The target is a plasmid stabilization system protein: MTGYDFHPEARFDLDEIWEFIRADNLDAADRMIAEILSRIRALVPFPGQGHRRPDLTSRPLRFILVREYLIAYAPDEKPLWVVAVMHGRRSPRVMAAILRSREGRA

The starting antibody Fv, with heavy (HC) and light (LC) chains each numbered sequentially: VH: QVQLVQSGAEVKKPGASVKVSCKASGYSNSILGIHWVRQAPGQGLEWMGYIMPVLDDTKYNEKFKGKATMTSDTSASTAYMELSSLRSDDTAVYYCARFVRGGRSFAYWGQGTTVTVSS VL: DIVMTQSPSTLSASVGDRVTITCKASQSIDKKLAWYQQKPGKAPKLLISDATSLQSGVPSRFSGSGSGTEFTLTISSLQPDDFATYFCQQTLDFLLTFGQGTKLEIK

Backbone model:
């Protein structure tokens, strides 16, 4: 039991990130996924680390950046609930729409 | 290019089990998100579930919980799908598949494994 | 579950014909829809993603349209290679679901 879990679509986000990077560099793709997972594991004991984004959502979500990727998570859920892993250059409107579509657990 | 090569056809009796393999090859030695899709004879396609070994994560279509078990062997770049307590209506072709880059459409498919359950 | 319903179930046509296959979703899926072609004994082949985006290597006679709940796949001038079964799939919801298929037969 890892102390965190993913919205089903967040798992697909990770698959998309890996596929995008591996087109150019397989080892970099594997390292990026490992780094994202390591950062998420570090949130479990200290879920308040991330910051709020009221421009993206009114939900009690927090956000943390890992390189170019923004991780959206619910710090008060048990287990800690990862909602999305999105490229940080996406427009705030697109990110907000993604988060709205992922309300609740799968 | 990613290639998905599945194990050969199986004929089983009701009550038996079967384990289908899907070996990923191409640019990577890693097993990534592998989906399983079933197609009964003359029927459409049904998504069964997904395994992502890097996450140690598996999700099932609720219809197939208790029927299907998805596992992997990362050292062999192989995903497995086991069907238990086989019935005649489990007769189908079972595909492994992967998403297209940047989407949730299946661009990569294995050749399919025919499982026939007959008395 | 998002139910995908295709029409017609079977379509007979001749080489050179323009054909249209319809796919309805039980709720709005925006443009999150894919189309596949499948020939007997073969795995499905992705033709179109996001309702309208043609996959690399797919002939330009194939086109997709629609959004929300109604979608169409159009083949502008049928070729012999196009006789196959066609499936739609919604890609919005985690529980991925497919239409029941449309068999395109030679007349």
């Amino acid at each position: 039991m890892t102390g965190y879990d993913f919205h089903p679509e967040a798992r697909f986000d990770l698959d998309e990130i890996w596929e995008f990077i591996r087109a150019d560099n397989l080892d970099a793709a594997d390292r990026m996924i490992a780094e994202i997972l390591s950062r998420i594991r570090a949130l479990v004991p200290f879920p308040g680390q991330g910051h709020r984004r009221p421009d993206l959502t009114s939900r009690p979500l927090r956000f943390i950046l890992v390189r170019e990727y923004l991780i959206a998570y619910a710090p008060d859920e048990k287990p800690l609930w990862v909602v999305a892993v999105m490229h940080g250059r996406r427009s705030p409107r697109v990110m907000a729409a993604i988060l709205r579509s992922r309300e609740g657990r799968a | 290019q990613v290639q998905l090569v599945q194990s050969g056809a199986e004929v089983k009796k009701p009550g038996a089990s079967v384990k289908v393999s899907c070996k990923a090859s191409g640019y990577s030695n890693s097993i990534l998100g592998i989906h399983w899709v079933r197609q009964a004879p003359g029927q459409g396609l049904e998504w069964m579930g997904y395994i992502m070994p890097v996450l140690d994560d598996t999700k099932y279509n609720e219809k197939f919980k208790g029927k299907a078990t998805m596992t992997s062997d990362t050292s062999a770049s192989t995903a497995y799908m086991e069907l238990s307590s086989l019935r005649s209506d489990d007769t189908a072709v079972y595909y492994c598949a992967r998403f297209v880059r940047g989407g949730r459409s299946f661009a990569y498919w294995g050749q399919g494994t025919t499982v026939t359950v007959s008395s | 579950d998002i139910v995908m319903t295709q029409s017609p179930s079977t379509l007979s046509a001749s080489v050179g014909d323009r054909v249209t296959i319809t796919c309805k979703a039980s709720q709005s899926i925006d443009k999150k829809l894919a189309w596949y072609q499948q020939k007997p004994g073969k795995a499905p082949k992705l033709l179109i993603s996001d309702a309208t985006s043609l996959q690399s290597g797919v002939p330009s006679r194939f086109s997709g349209s629609g959004s929300g709940t109604e979608f169409t796949l159009t083949i502008s001038s049928l070729q012999p290679d196009d006789f196959a079964t066609y499936f739609c799939q919604q890609t919005l919801d985690f529980l991925l679901t497919f239409g029941q298929g449309t068999k395109l037969e030679i007349k």

All structures and effects on binding described here come from computation, not from experiment.

The first design changes G to Y at HC position 33 and Y to L at HC position 50, and it ranks worse than the starting sequence. Originally, HC G33 grazes target D15, and HC Y50 lies against target R11 and F12. The variant cannot be placed reliably, so crowding at 33 and the loss of the ring at 50 are both only possible causes.

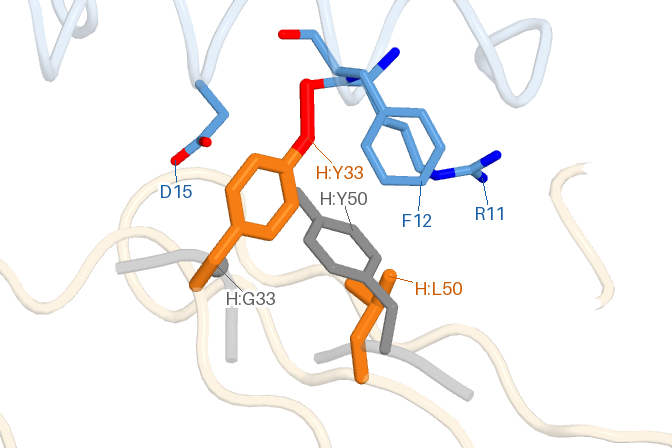
G to Y at HC 33 and Y to L at HC 50, with old side chains in gray, new ones in orange, and target R11, F12 and D15 in blue. These views use one predicted model apiece and draw its polar contacts as dashes; some don't hold up in repeat predictions, and the text doesn't count them.

Changing F to Y at LC position 94 leaves the ranking about the same. Both rings rest on target P8 and F12. Tyrosine adds contact with target A106 but lacks the backbone hydrogen bond to target E9, which may be an even trade. The parent sequence, meaning the best design so far, keeps F.

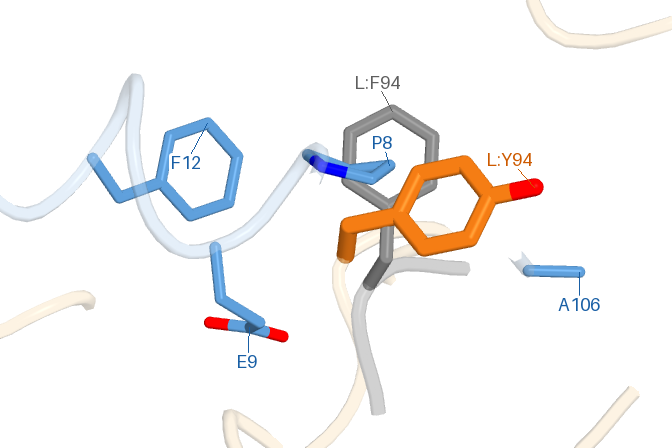
F to Y at LC 94, with target P8, E9, F12 and A106.

With S to P at HC position 30, the design is predicted to bind worse. The serine only brushes target D30, and the proline variant has no dependable pose. Since there is little contact to lose, proline may be restricting the CDR-H1 backbone unfavorably.

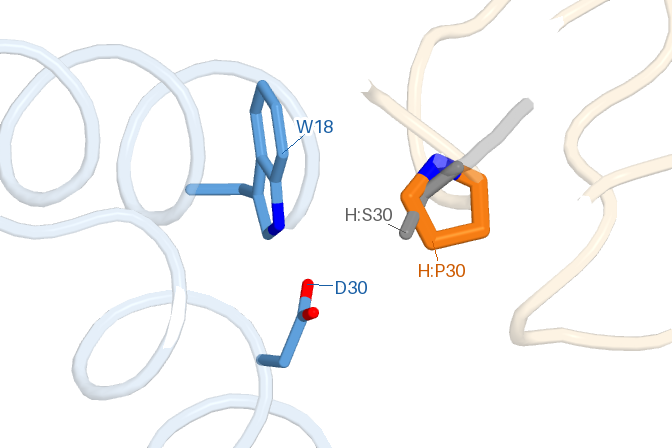
S to P at HC 30, with target W18 and D30.

S to F at HC position 30 comes out about level with the parent sequence and is not kept. The ring makes fuller contact with target D30 than serine does, but a nonpolar ring probably gains little beside a carboxylate.

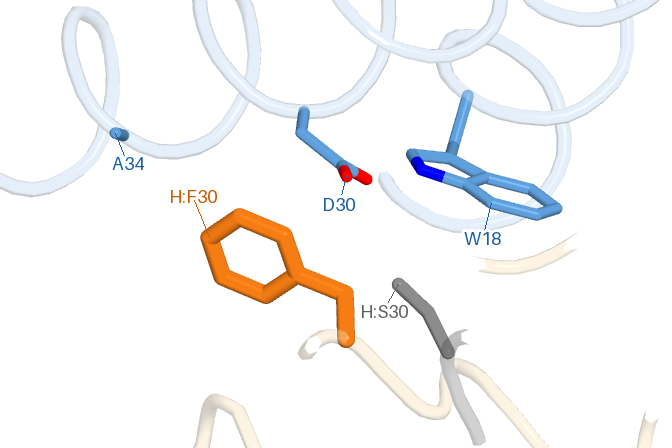
S to F at HC 30, with target W18, D30 and A34.

After S to W at HC position 28, the modelled interaction gets weaker. Serine sits just within reach of target R22 and L26. Tryptophan may be too bulky here, although there is no trustworthy structure of the variant to confirm this.

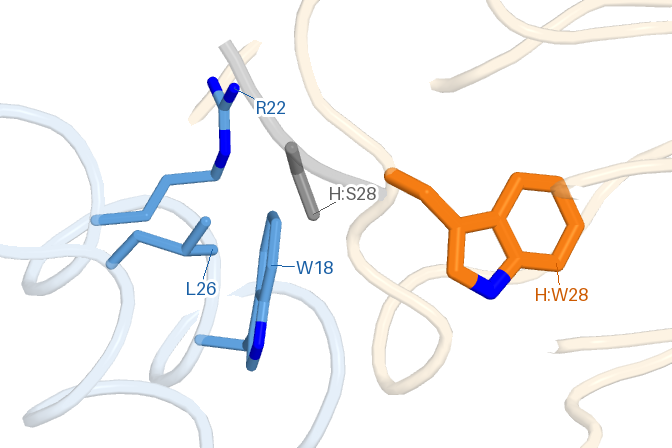
S to W at HC 28, overlaid on the parent pose, with target W18, R22 and L26.

R to K at HC position 104 ranks better and gives a new parent sequence. In CDR-H3, the arginine forms salt bridges with target E9, D13 and E16 and a hydrogen bond to the E9 backbone, but it also lies near the positive target R102. Lysine keeps the E9 salt bridge and, like arginine, leans on target F12, without the close approach to R102. Relief of that repulsion may outweigh the polar contacts given up.

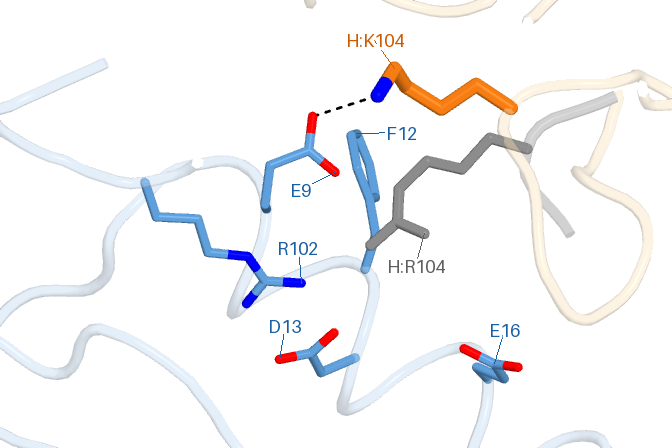
R to K at HC 104, with target E9, F12, D13, E16 and R102.

A design combining Y to W at HC position 27 with K to Y at HC position 104 comes out behind in the prediction. In the parent sequence, HC Y27 meets target W18, while HC K104 engages target E9 and F12. The new contacts are unknown because the pose is uncertain. Tyrosine cannot replace the salt bridge to E9, but either change could be responsible.

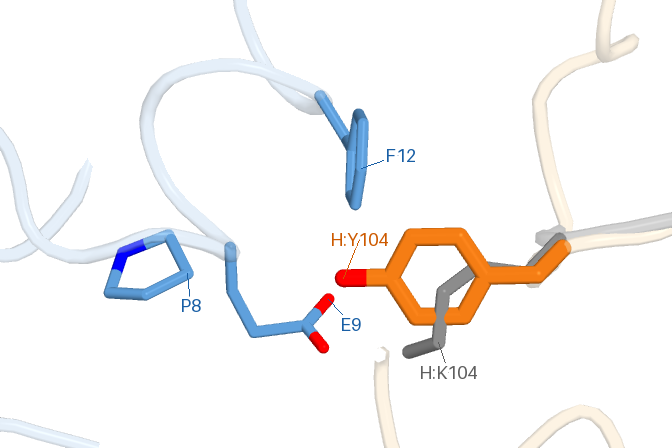
K to Y at HC 104, overlaid on the parent pose, with target P8, E9 and F12.

Pairing S to K at HC position 30 with G to L at HC position 33 gives a design that is predicted to bind better, and both changes carry forward. HC K30 has no lasting partner, where serine skimmed target D30. HC L33 fits against target F12 and D15, where glycine hardly reached D15. Elsewhere, HC L55 loses contact with target L14, and HC K59 is no longer near the like-charged target R11. Leucine filling space beside F12 is a plausible explanation, though neither change is tested alone.

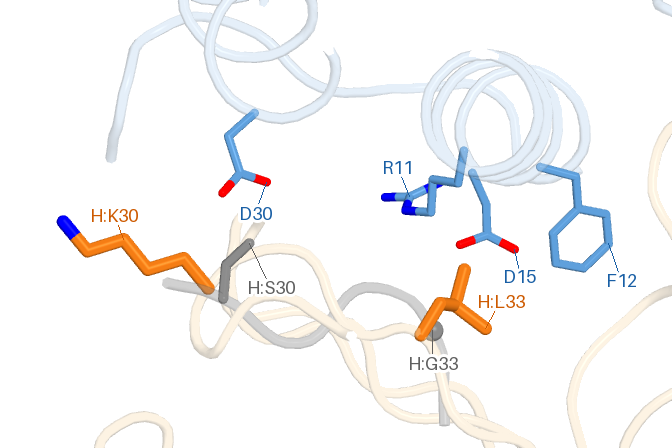
G to L at HC 33 and S to K at HC 30, with target R11, F12, D15 and D30.

Y to N at HC position 27 ranks worse. Tyrosine lies against target W18 and R22, whereas the shorter asparagine holds no stable contact, and the backbone hydrogen bond from HC G102 to target E16 also disappears. HC K30 now touches target W18 and forms a salt bridge with target D30, and HC V54 reaches target I33. These gains apparently do not make up for the losses.

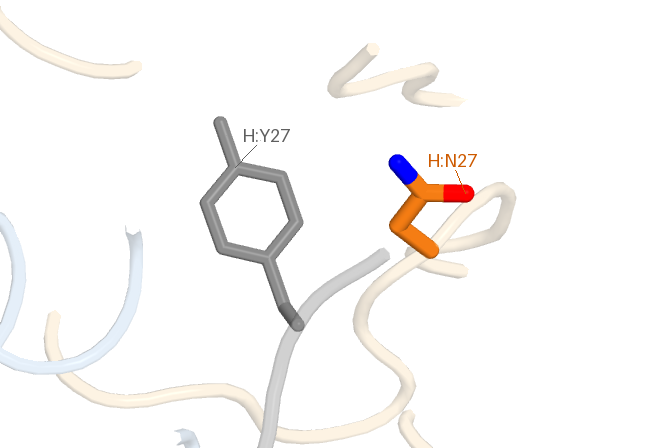
Y to N at HC 27, with the parent binder overlaid on the new pose and no target residue near enough to draw.

With D to Y at HC position 57, the modelled interaction gets much stronger, and this design becomes the parent sequence. The CDR-H2 aspartate contacts target R11 and forms a salt bridge with it. Tyrosine stays against R11 and makes a hydrogen bond instead. Its ring may cover the long arginine side chain more fully while costing less to remove from water, so an opposite charge need not be the best partner for a charged residue.

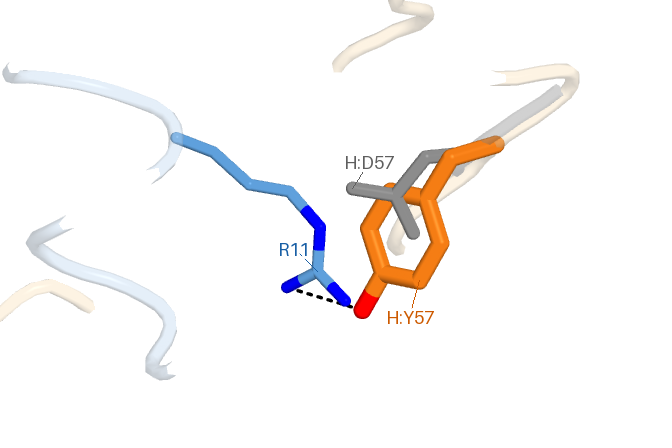
D to Y at HC 57, with target R11.

Changing M to Y at HC position 52 makes little difference to the prediction, and M stays. Tyrosine retains the contacts with target R11 and L14, and also touches target D15 and hydrogen bonds to its backbone. HC Y27 gains a hydrogen bond to target R22 and HC V54 meets target I33, but HC S28 loses its hold on target L26 and D30. The gains and losses may cancel.

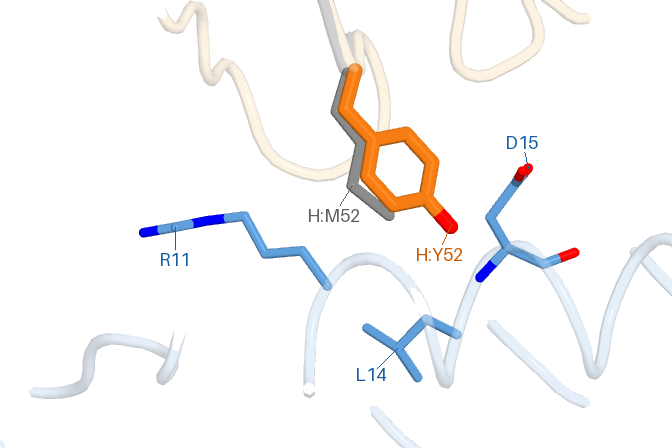
M to Y at HC 52, with target R11, L14 and D15.

The design with F to L at HC position 99 is predicted to bind worse. Both side chains sit against target F12, so the contacts alone do not explain the result. An aromatic ring may match F12 better than a branched chain does.

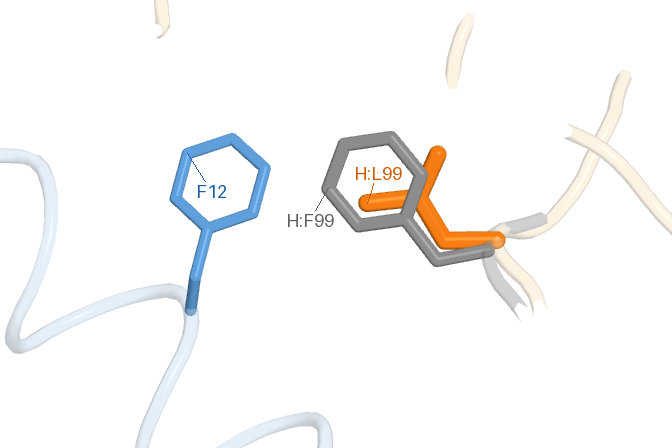
F to L at HC 99, with target F12.

F to V at HC position 99 comes out far behind in the prediction. Valine loses the contact with target F12 and only grazes target D15. The decline from F through L to V suggests that this CDR-H3 position needs enough reach and surface to cover F12.

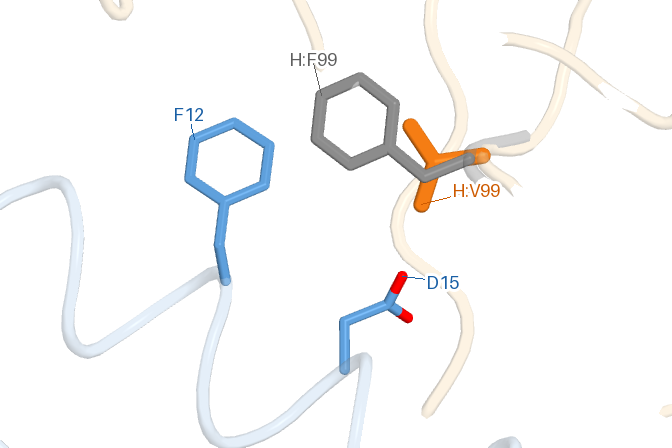
F to V at HC 99, with target F12 and D15.

F to W at LC position 94 ranks worse than the parent sequence. Tryptophan still rests on target P8 and F12, but loses the contact that phenylalanine now makes with target A106. Since tyrosine is tolerated in the starting sequence, the larger double ring may simply fit less well.

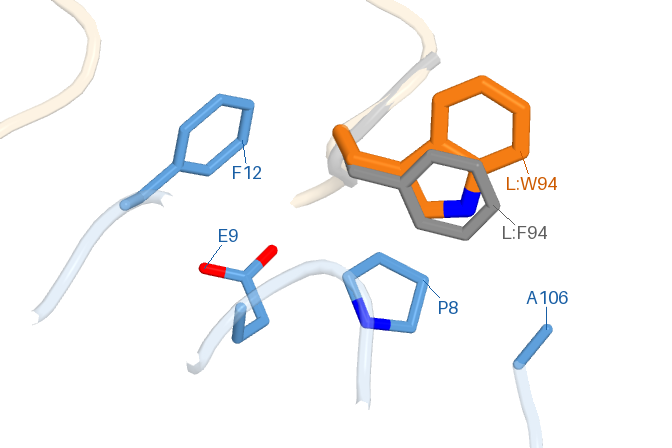
F to W at LC 94, with target P8, E9, F12 and A106.

After M to F at HC position 52, predicted binding is essentially unchanged, and M again stays. Phenylalanine adds target D15 to the existing contacts with target R11 and L14. As with tyrosine, there seems to be room for a ring but no net benefit from it.

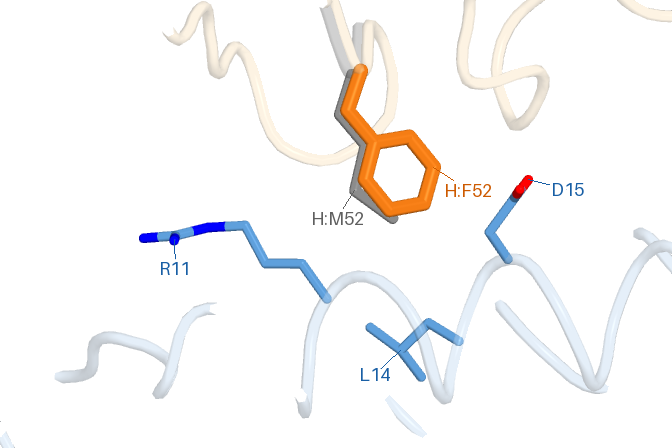
M to F at HC 52, with target R11, L14 and D15.

With S to Y at HC position 28, the modelled interaction gets weaker. In the current parent sequence, serine touches target L26 and hydrogen bonds to target D30. Tyrosine instead lies against target W18, E19 and R22 and hydrogen bonds to E19, while HC Y27 loses its contact with W18. Taken with the tryptophan result, this suggests that a large ring at 28 disturbs how the loop sits, perhaps by competing with its neighbor.

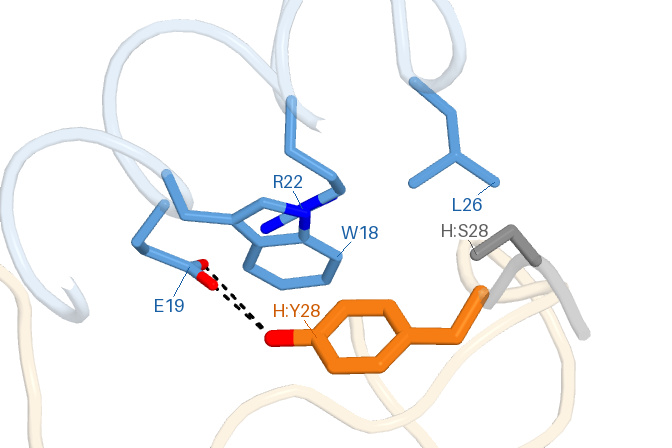
S to Y at HC 28, with the parent binder overlaid on the new pose beside target W18, E19, R22 and L26.

The best design overall ranks far better than the start and has a confidently modelled interface. Its changes are all in the HC: S to K at position 30, G to L at 33, D to Y at 57 and R to K at 104.

Final sequence: VH: QVQLVQSGAEVKKPGASVKVSCKASGYSNKILLIHWVRQAPGQGLEWMGYIMPVLDYTKYNEKFKGKATMTSDTSASTAYMELSSLRSDDTAVYYCARFVRGGKSFAYWGQGTTVTVSS VL: DIVMTQSPSTLSASVGDRVTITCKASQSIDKKLAWYQQKPGKAPKLLISDATSLQSGVPSRFSGSGSGTEFTLTISSLQPDDFATYFCQQTLDFLLTFGQGTKLEIK

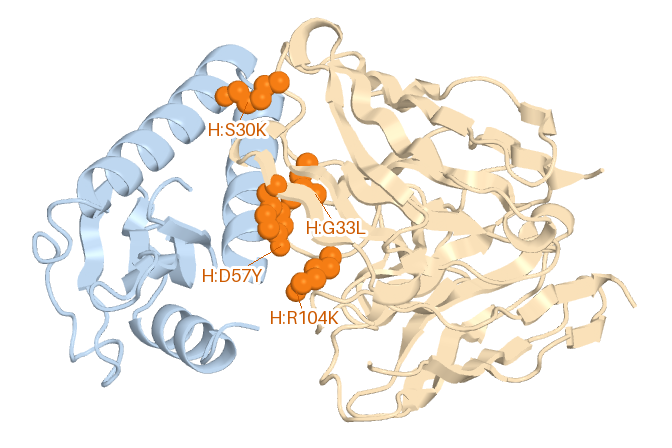
The whole final complex, with the target in pale blue, the binder in pale orange and the side chains that differ from the start as orange spheres.

Against this target, the predictions favor a binder that surrounds target F12 with aromatic and aliphatic surface, supplied here by HC L33, H35, Y50, F99 and K104 and by LC F94. Phenylalanine is the best of the residues tried at HC 99, and LC 94 accepts F or Y. Target R11 is better served by tyrosine than by aspartate at HC 57. Nearby, HC 52 accepts M, F or Y, and HC L55 lies against target F6, R11, L14 and L37.

The target's acidic residues pair with positive side chains: HC R98 with D15 and E19, and HC 104 with E9, where lysine is preferred to arginine. In CDR-H1, the predictions favor tyrosine at HC 27 against target W18 and R22, and a small polar serine at HC 28 beside target L26 and D30. They argue against smaller aliphatic residues at HC 99, asparagine at HC 27, large rings at HC 28, proline at HC 30 and tryptophan at LC 94.